Scientist: The target is a GNAT family acetyltransferase, possibly just one domain of it, and the binder is a nanobody, numbered sequentially.

Target: MMSEIEYKEIHEFTKEDLQDLFLSVEWSSGHFPEKLQIAMRNFETVISAWDGDKLVGMICAMDDGIMTAYVHYLLVRPEYQDKGIGKELVLRVKEIYKDYLRIVVVGYDEEIGFYENCGFEKADDASPLFITDLWT

Starting binder: QVQLQESGGGLVQAGGSLRLSCAASGTTFSSNGWGWYRQAPGKQREWVAGISTSGSTYYADFVKGRFTISRDNAKNTVFLQMNSLKPEDTAVYYCNREILFPYTGERPWGKGTQVTVSS

Here is the predicted structure of the unmutated complex.
Amino acid sequence: MMSEIEYKEIHEFTKEDLQDLFLSVEWSSGHFPEKLQIAMRNFETVISAWDGDKLVGMICAMDDGIMTAYVHYLLVRPEYQDKGIGKELVLRVKEIYKDYLRIVVVGYDEEIGFYENCGFEKADDASPLFITDLWT
Amino acid sequence: QVQLQESGGGLVQAGGSLRLSCAASGTTFSSNGWGWYRQAPGKQREWVAGISTSGSTYYADFVKGRFTISRDNAKNTVFLQMNSLKPEDTAVYYCNREILFPYTGERPWGKGTQVTVSS
């Protein structure tokens, strides 16, 4: 049986839905669901994937309105992984930003293949640099 | 590829203490935050504690000052000192790299280390 996944472009989420999704992939930002609610309202693009009333995935991007989009959150509930939801979320972001000069993500090395299959290219001579605690 | 090896678990009476260790390889240990998680039979894995690259520590509410997370960057090792153990702390304990960026596939997990607290 194939469940139909519904994709929505909404910015309002309950704290419970956000916490449940983020903690399902052990993303510690899920311990700050009030901050996540604020973040979702402020991201320019938020696309969420739903199985009925269950939030099963999302992608979030910031942008400058014309040239650059930055994807920070991309996650899919474990039991829904490897079913094309992550790729569909990325493809929807690509369509929204098709006329922008660049879409940027920072990915872990072991996941570069996923992003390349979505059309990203690895930057060989550039590194992400942080002023952060590198926690969450 | 990230590899994780947890150790230090065992059988202990309620009120006792254990110190868990996790050796990590296949990533730059000092550039990441690290966390401890636990999973009891029939339950989802739950976060216990986290430690940032600068050594700031964070704990789940149920810890209530009983556990202390620490790290030794020279040994690529994260620790969990567990004091005043209760039967409800019985679980397999796992470490992992805390994620700051998207992780879209299945995260690498070690075998974990069993902690059993008897009354």

Where is the site?

Colleague: The binder's CDR3 lies among target W27, H72, L74, Y108, E111 and F114, while CDR2 meets the target's D133–W135 loop. All structures and outcomes here are computed, not measured. Each variant is compared with the parent, the best design so far.

Scientist: Does the binder bind better with S31A/R107Q?

Colleague: No, it is predicted to be far worse, so the parent stays. CDR1's S31 only grazes target L134, but CDR3's R107 hydrogen-bonds to the target backbone at V25 and E26. The shorter glutamine may not reach, though the variant has no reliable pose to check.

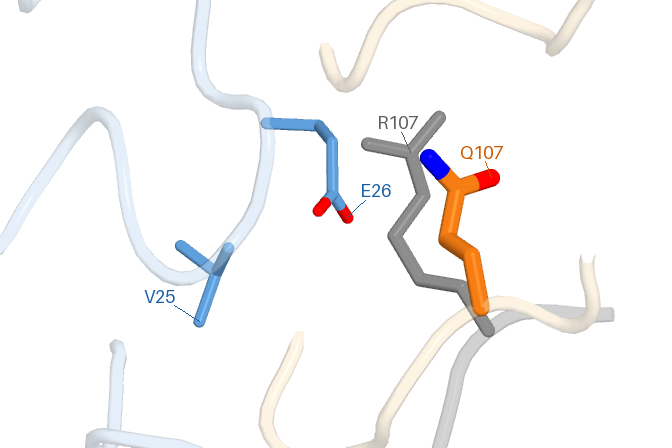
R107Q near target V25 and E26, with the old side chain gray, the new one orange and target residues blue. The close-ups each come from a single predicted structure, whose polar contacts are dashed; the text follows the consensus of the predictions, so the two can differ.

Scientist: Does N32L/T53R show enhanced affinity?

Colleague: No, predicted affinity is greatly diminished, with no dependable pose. In the parent, N32 brushes target L134 and T53 rests against it. A long, charged arginine may fit poorly there, but either edit could be responsible.

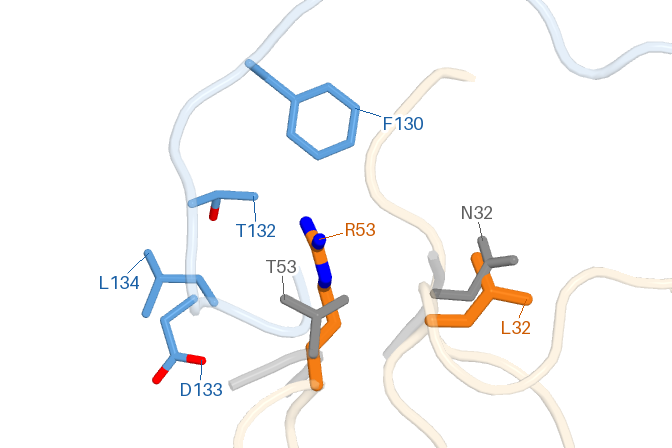
N32L/T53R near target D133 and L134.

Scientist: Would F101W/G105D tighten or loosen the grip?

Colleague: Loosen it greatly, the prediction says, leaving the pose uncertain. F101 fits against target V106, Y108 and F130, where tryptophan may be too large. G105's backbone bonds to target E111, which could repel an aspartate.

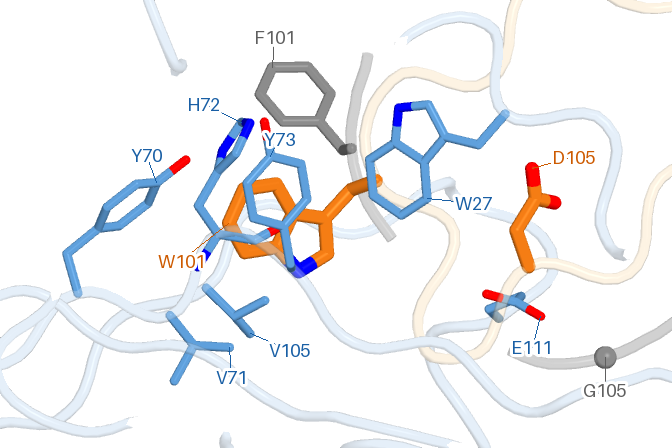
F101W/G105D laid onto the parent's pose, near target W27, H72 and E111.

Scientist: Tell me plainly whether S52Q helps or harms.

Colleague: Neither, really, as modelled, so the parent stays. Serine hydrogen-bonds to target D133, while glutamine leans on target L134 and W135 instead. Binder S56 also loses its D133 bond. The new packing may offset the lost polar contacts.

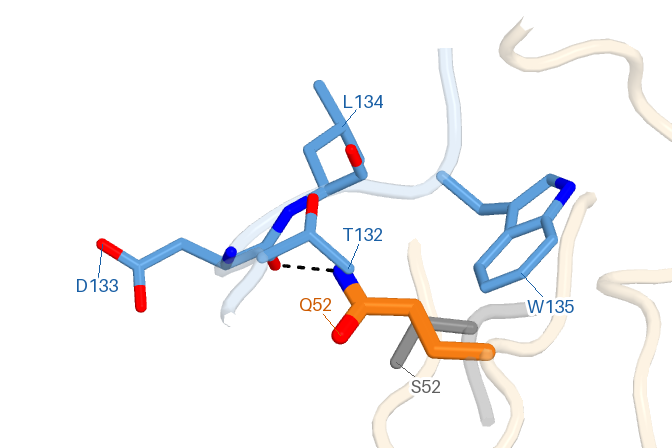
S52Q near target D133, L134 and W135.

Scientist: If we swap in L100M/E106Q, does the binder hold on any differently?

Colleague: Yes, it is predicted to hold better, and becomes the parent. Flexible M100 keeps leucine's contact with target T136 and exchanges L134 for F130 and W135. E106 only skims target Q81, whereas Q106 hydrogen-bonds to it and removes a negative charge near target D82. Either edit could supply the gain.

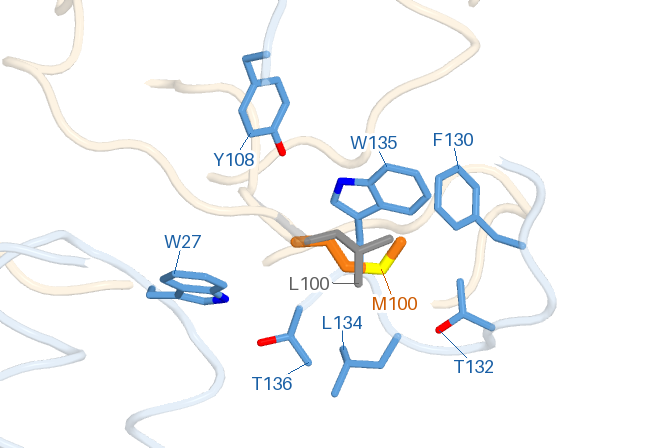
L100M near target F130, W135 and T136.

Scientist: What would you anticipate from R97G/E98D?

Colleague: A steep predicted decline, without a credible pose. Glycine cannot make R97's salt bridge to target E110 or its packing on target Y108. Aspartate also shortens the side chain that lies against target W135.

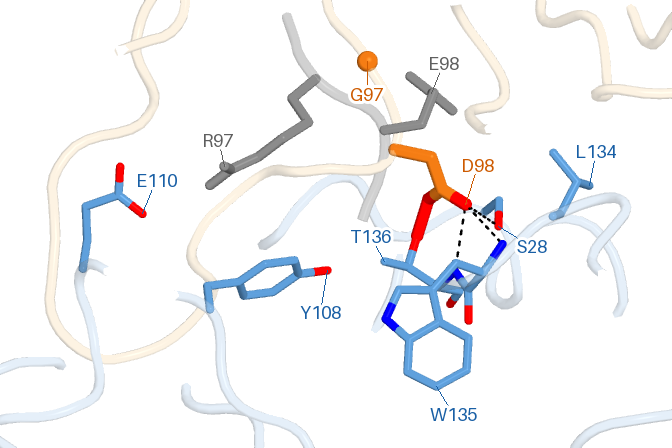
R97G/E98D near target Y108, E110 and W135.

Scientist: Is binding better with Y103N/Q106R?

Colleague: No, it is predicted to be worse. Y103 lies against target Y108, E110 and E111, while N103 makes only a backbone bond to target L74. R106 trades the bonds to target Q81 for a salt bridge with D82. That bridge may not repay what is lost.

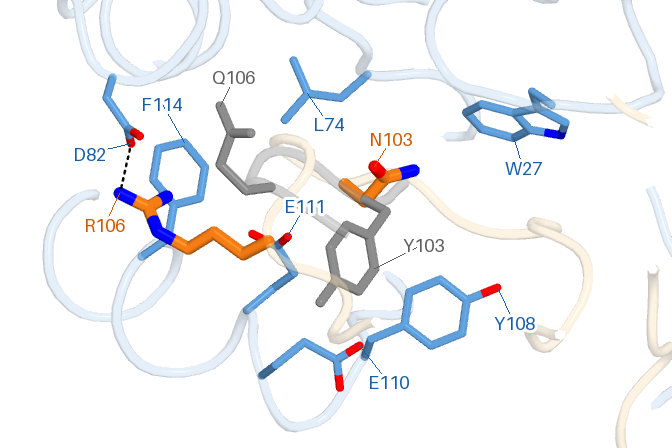
Y103N/Q106R near target L74, D82, Y108 and E110.

Scientist: Is affinity enhanced in I99E/P102T?

Colleague: No, it is sharply diminished in the prediction, and no pose is convincing. I99 sits against target W27 and Y108, probably a poor place for a charge. P102 touches target H72 and L74, and replacing it may also relax the loop.

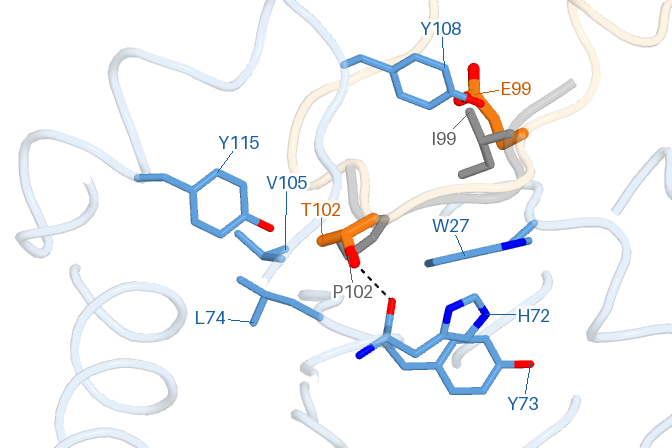
I99E/P102T near target W27, H72, L74 and Y108.

Scientist: Does I99L/T104I tighten the grip or loosen it?

Colleague: It is expected to tighten it, and both edits carry forward. L99 keeps isoleucine's contacts. I104 gives up threonine's side-chain bond to target E111, keeps the backbone bond, and packs against target L74, E111 and F114. A more hydrophobic side chain plausibly suits that patch, though its effect isn't isolated.

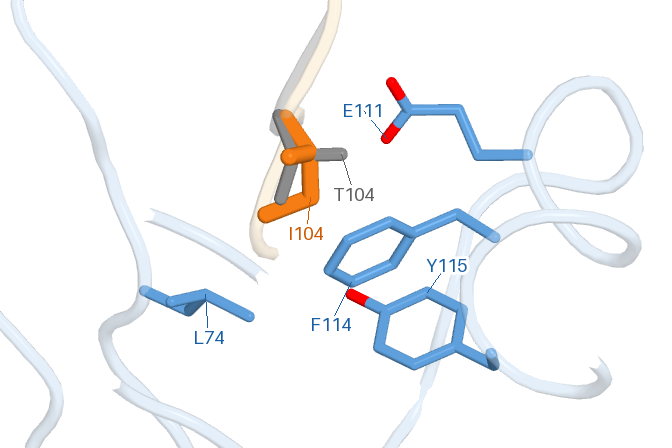
T104I near target L74, E111 and F114.

Scientist: Does F101G/Y103D help or harm?

Colleague: It harms predicted binding severely, and the pose becomes unreliable. Both rings that touch target Y108 disappear, and the aspartate could face repulsion from target E110 and E111.

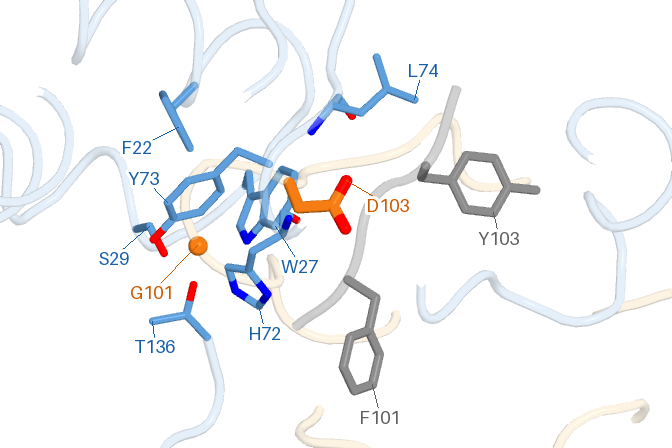
F101G/Y103D laid onto the parent's pose, near target W27, H72 and L74.

Scientist: Does L99V change the hold?

Colleague: Not really; the prediction is about the same, so leucine stays. Valine no longer reaches target Y108 but keeps the packing and backbone bond with target W27, which may be enough.

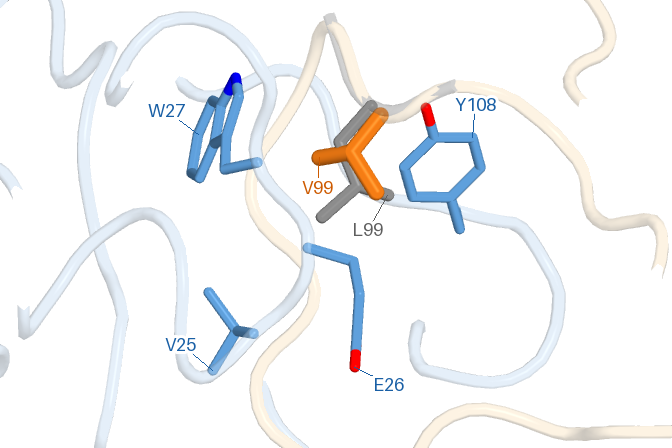
L99V near target W27 and Y108.

Scientist: What do you expect from P102F?

Colleague: A large predicted decline. Proline nestles against target W27, H72 and L74, while phenylalanine touches L74 and L75. Binder I104 also loses target L74, and binder Q106 its backbone bond to Q81. The bulky ring probably displaces the neighboring loop.

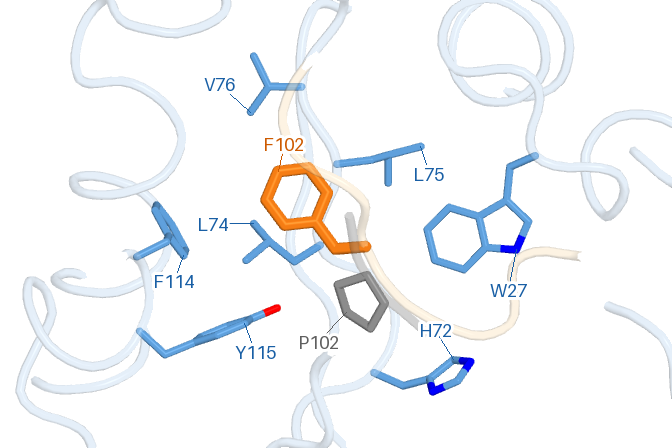
P102F near target W27, H72, L74 and L75.

Scientist: Does I51S/L99A bind better?

Colleague: No, worse by prediction. CDR2's I51 hardly contacts target W135, and serine makes no lasting contact. A99 keeps target W27 but loses Y108, and binder F101 loses its backbone bond to Y108. Valine tolerates losing Y108 at 99, so alanine may simply be too small, or S51 may unsettle the fold.

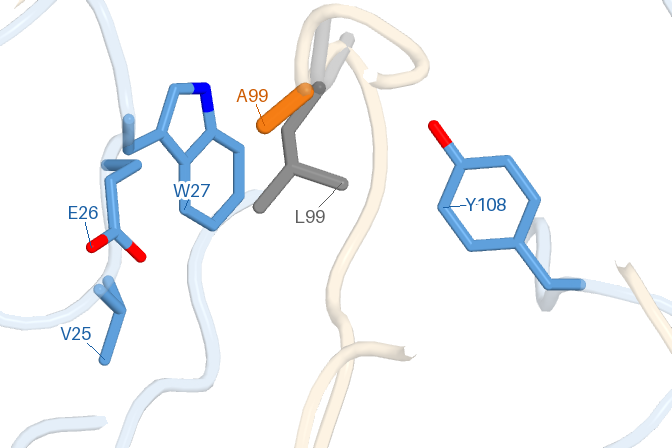
L99A near target W27 and Y108.

Scientist: Does L99I/I104G enhance affinity?

Colleague: No, computed affinity falls a long way, with no trustworthy pose. Earlier parents accommodate I99, so suspicion falls on G104, which has no side chain to cover target L74 and F114.

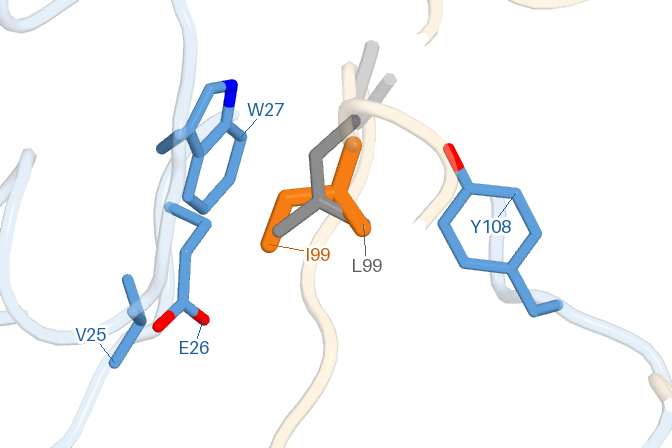
L99I near target W27 and Y108.

Scientist: Would G50P make the grip tighter or looser?

Colleague: Tighter, as modelled, making this the parent. Glycine at this CDR2 position has no steady contact, whereas proline packs against target W135. Binder S52 and S56 now bond to the backbone of target D133, and framework W47 meets target S28. Proline may both fill a gap and steady CDR2.

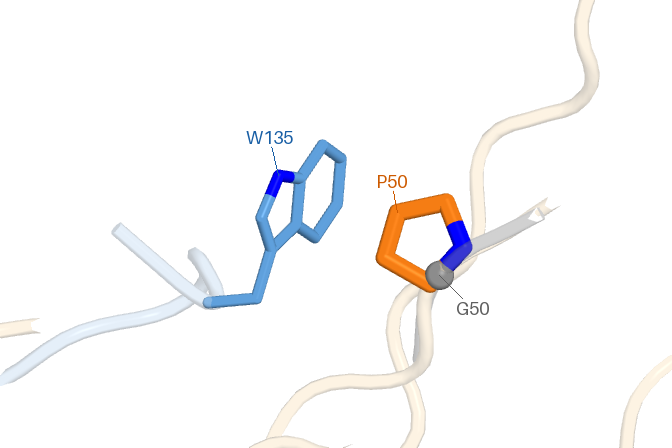
G50P beside target W135.

Scientist: Is P50G/I104L a help or a harm?

Colleague: A large harm to predicted binding. G50 retains only a glancing contact with target W135. L104 keeps target L74 and F114 and gains a backbone bond to Q81, but loses the parent's packing on L75, V76 and E111. Undoing the proline probably costs something, and leucine's different branching may add to it.

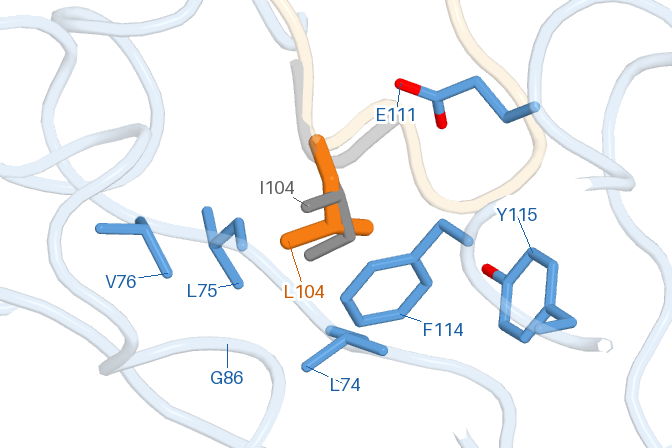
I104L near target L74, L75, V76 and F114.

Scientist: With R97M/F101M, is the hold any different?

Colleague: Yes, it is predicted to be far weaker. M97 still touches target Y108 but cannot form the salt bridge to E110. M101 keeps phenylalanine's packing partners yet loses the backbone bond to target Y108. Hydrophobic contact alone seems insufficient, though the two effects can't be separated.

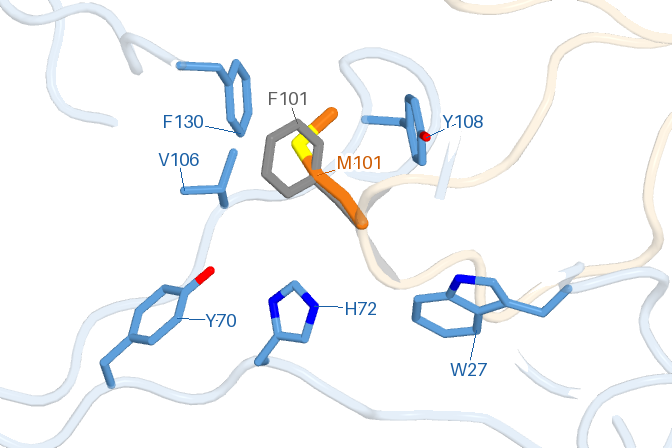
F101M near target V106, Y108 and F130.

Scientist: Which design comes out best overall?

Colleague: The one carrying G50P/I99L/L100M/T104I/E106Q. It is predicted to bind far better than the start, with moderate confidence in its interface.

Final binder: QVQLQESGGGLVQAGGSLRLSCAASGTTFSSNGWGWYRQAPGKQREWVAPISTSGSTYYADFVKGRFTISRDNAKNTVFLQMNSLKPEDTAVYYCNRELMFPYIGQRPWGKGTQVTVSS

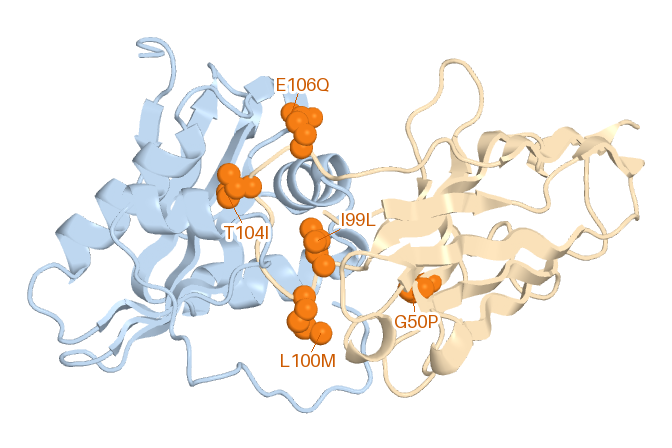
The final complex, with the target pale blue, the binder pale orange and side chains that differ from the start as orange spheres.

Scientist: So what does this target want from a binder?

Colleague: The predictions favor a closely fitted, largely hydrophobic CDR3 held by backbone hydrogen bonds. That means a medium aliphatic residue at 99 against target W27, compact proline at 102 by target H72, and isoleucine at 104 on target L74 and F114. Outside CDR3, they favor proline at 50 against target W135.

They also support keeping F101 and Y103 around target Y108, R97 paired with target E110, and R107 on the target backbone, along with M100 and Q106. That evidence is less direct, since it comes from paired edits.

Avoid bulk at 102, and be wary of stripping CDR3 side chains down to glycine or adding acidic ones near target E110 and E111.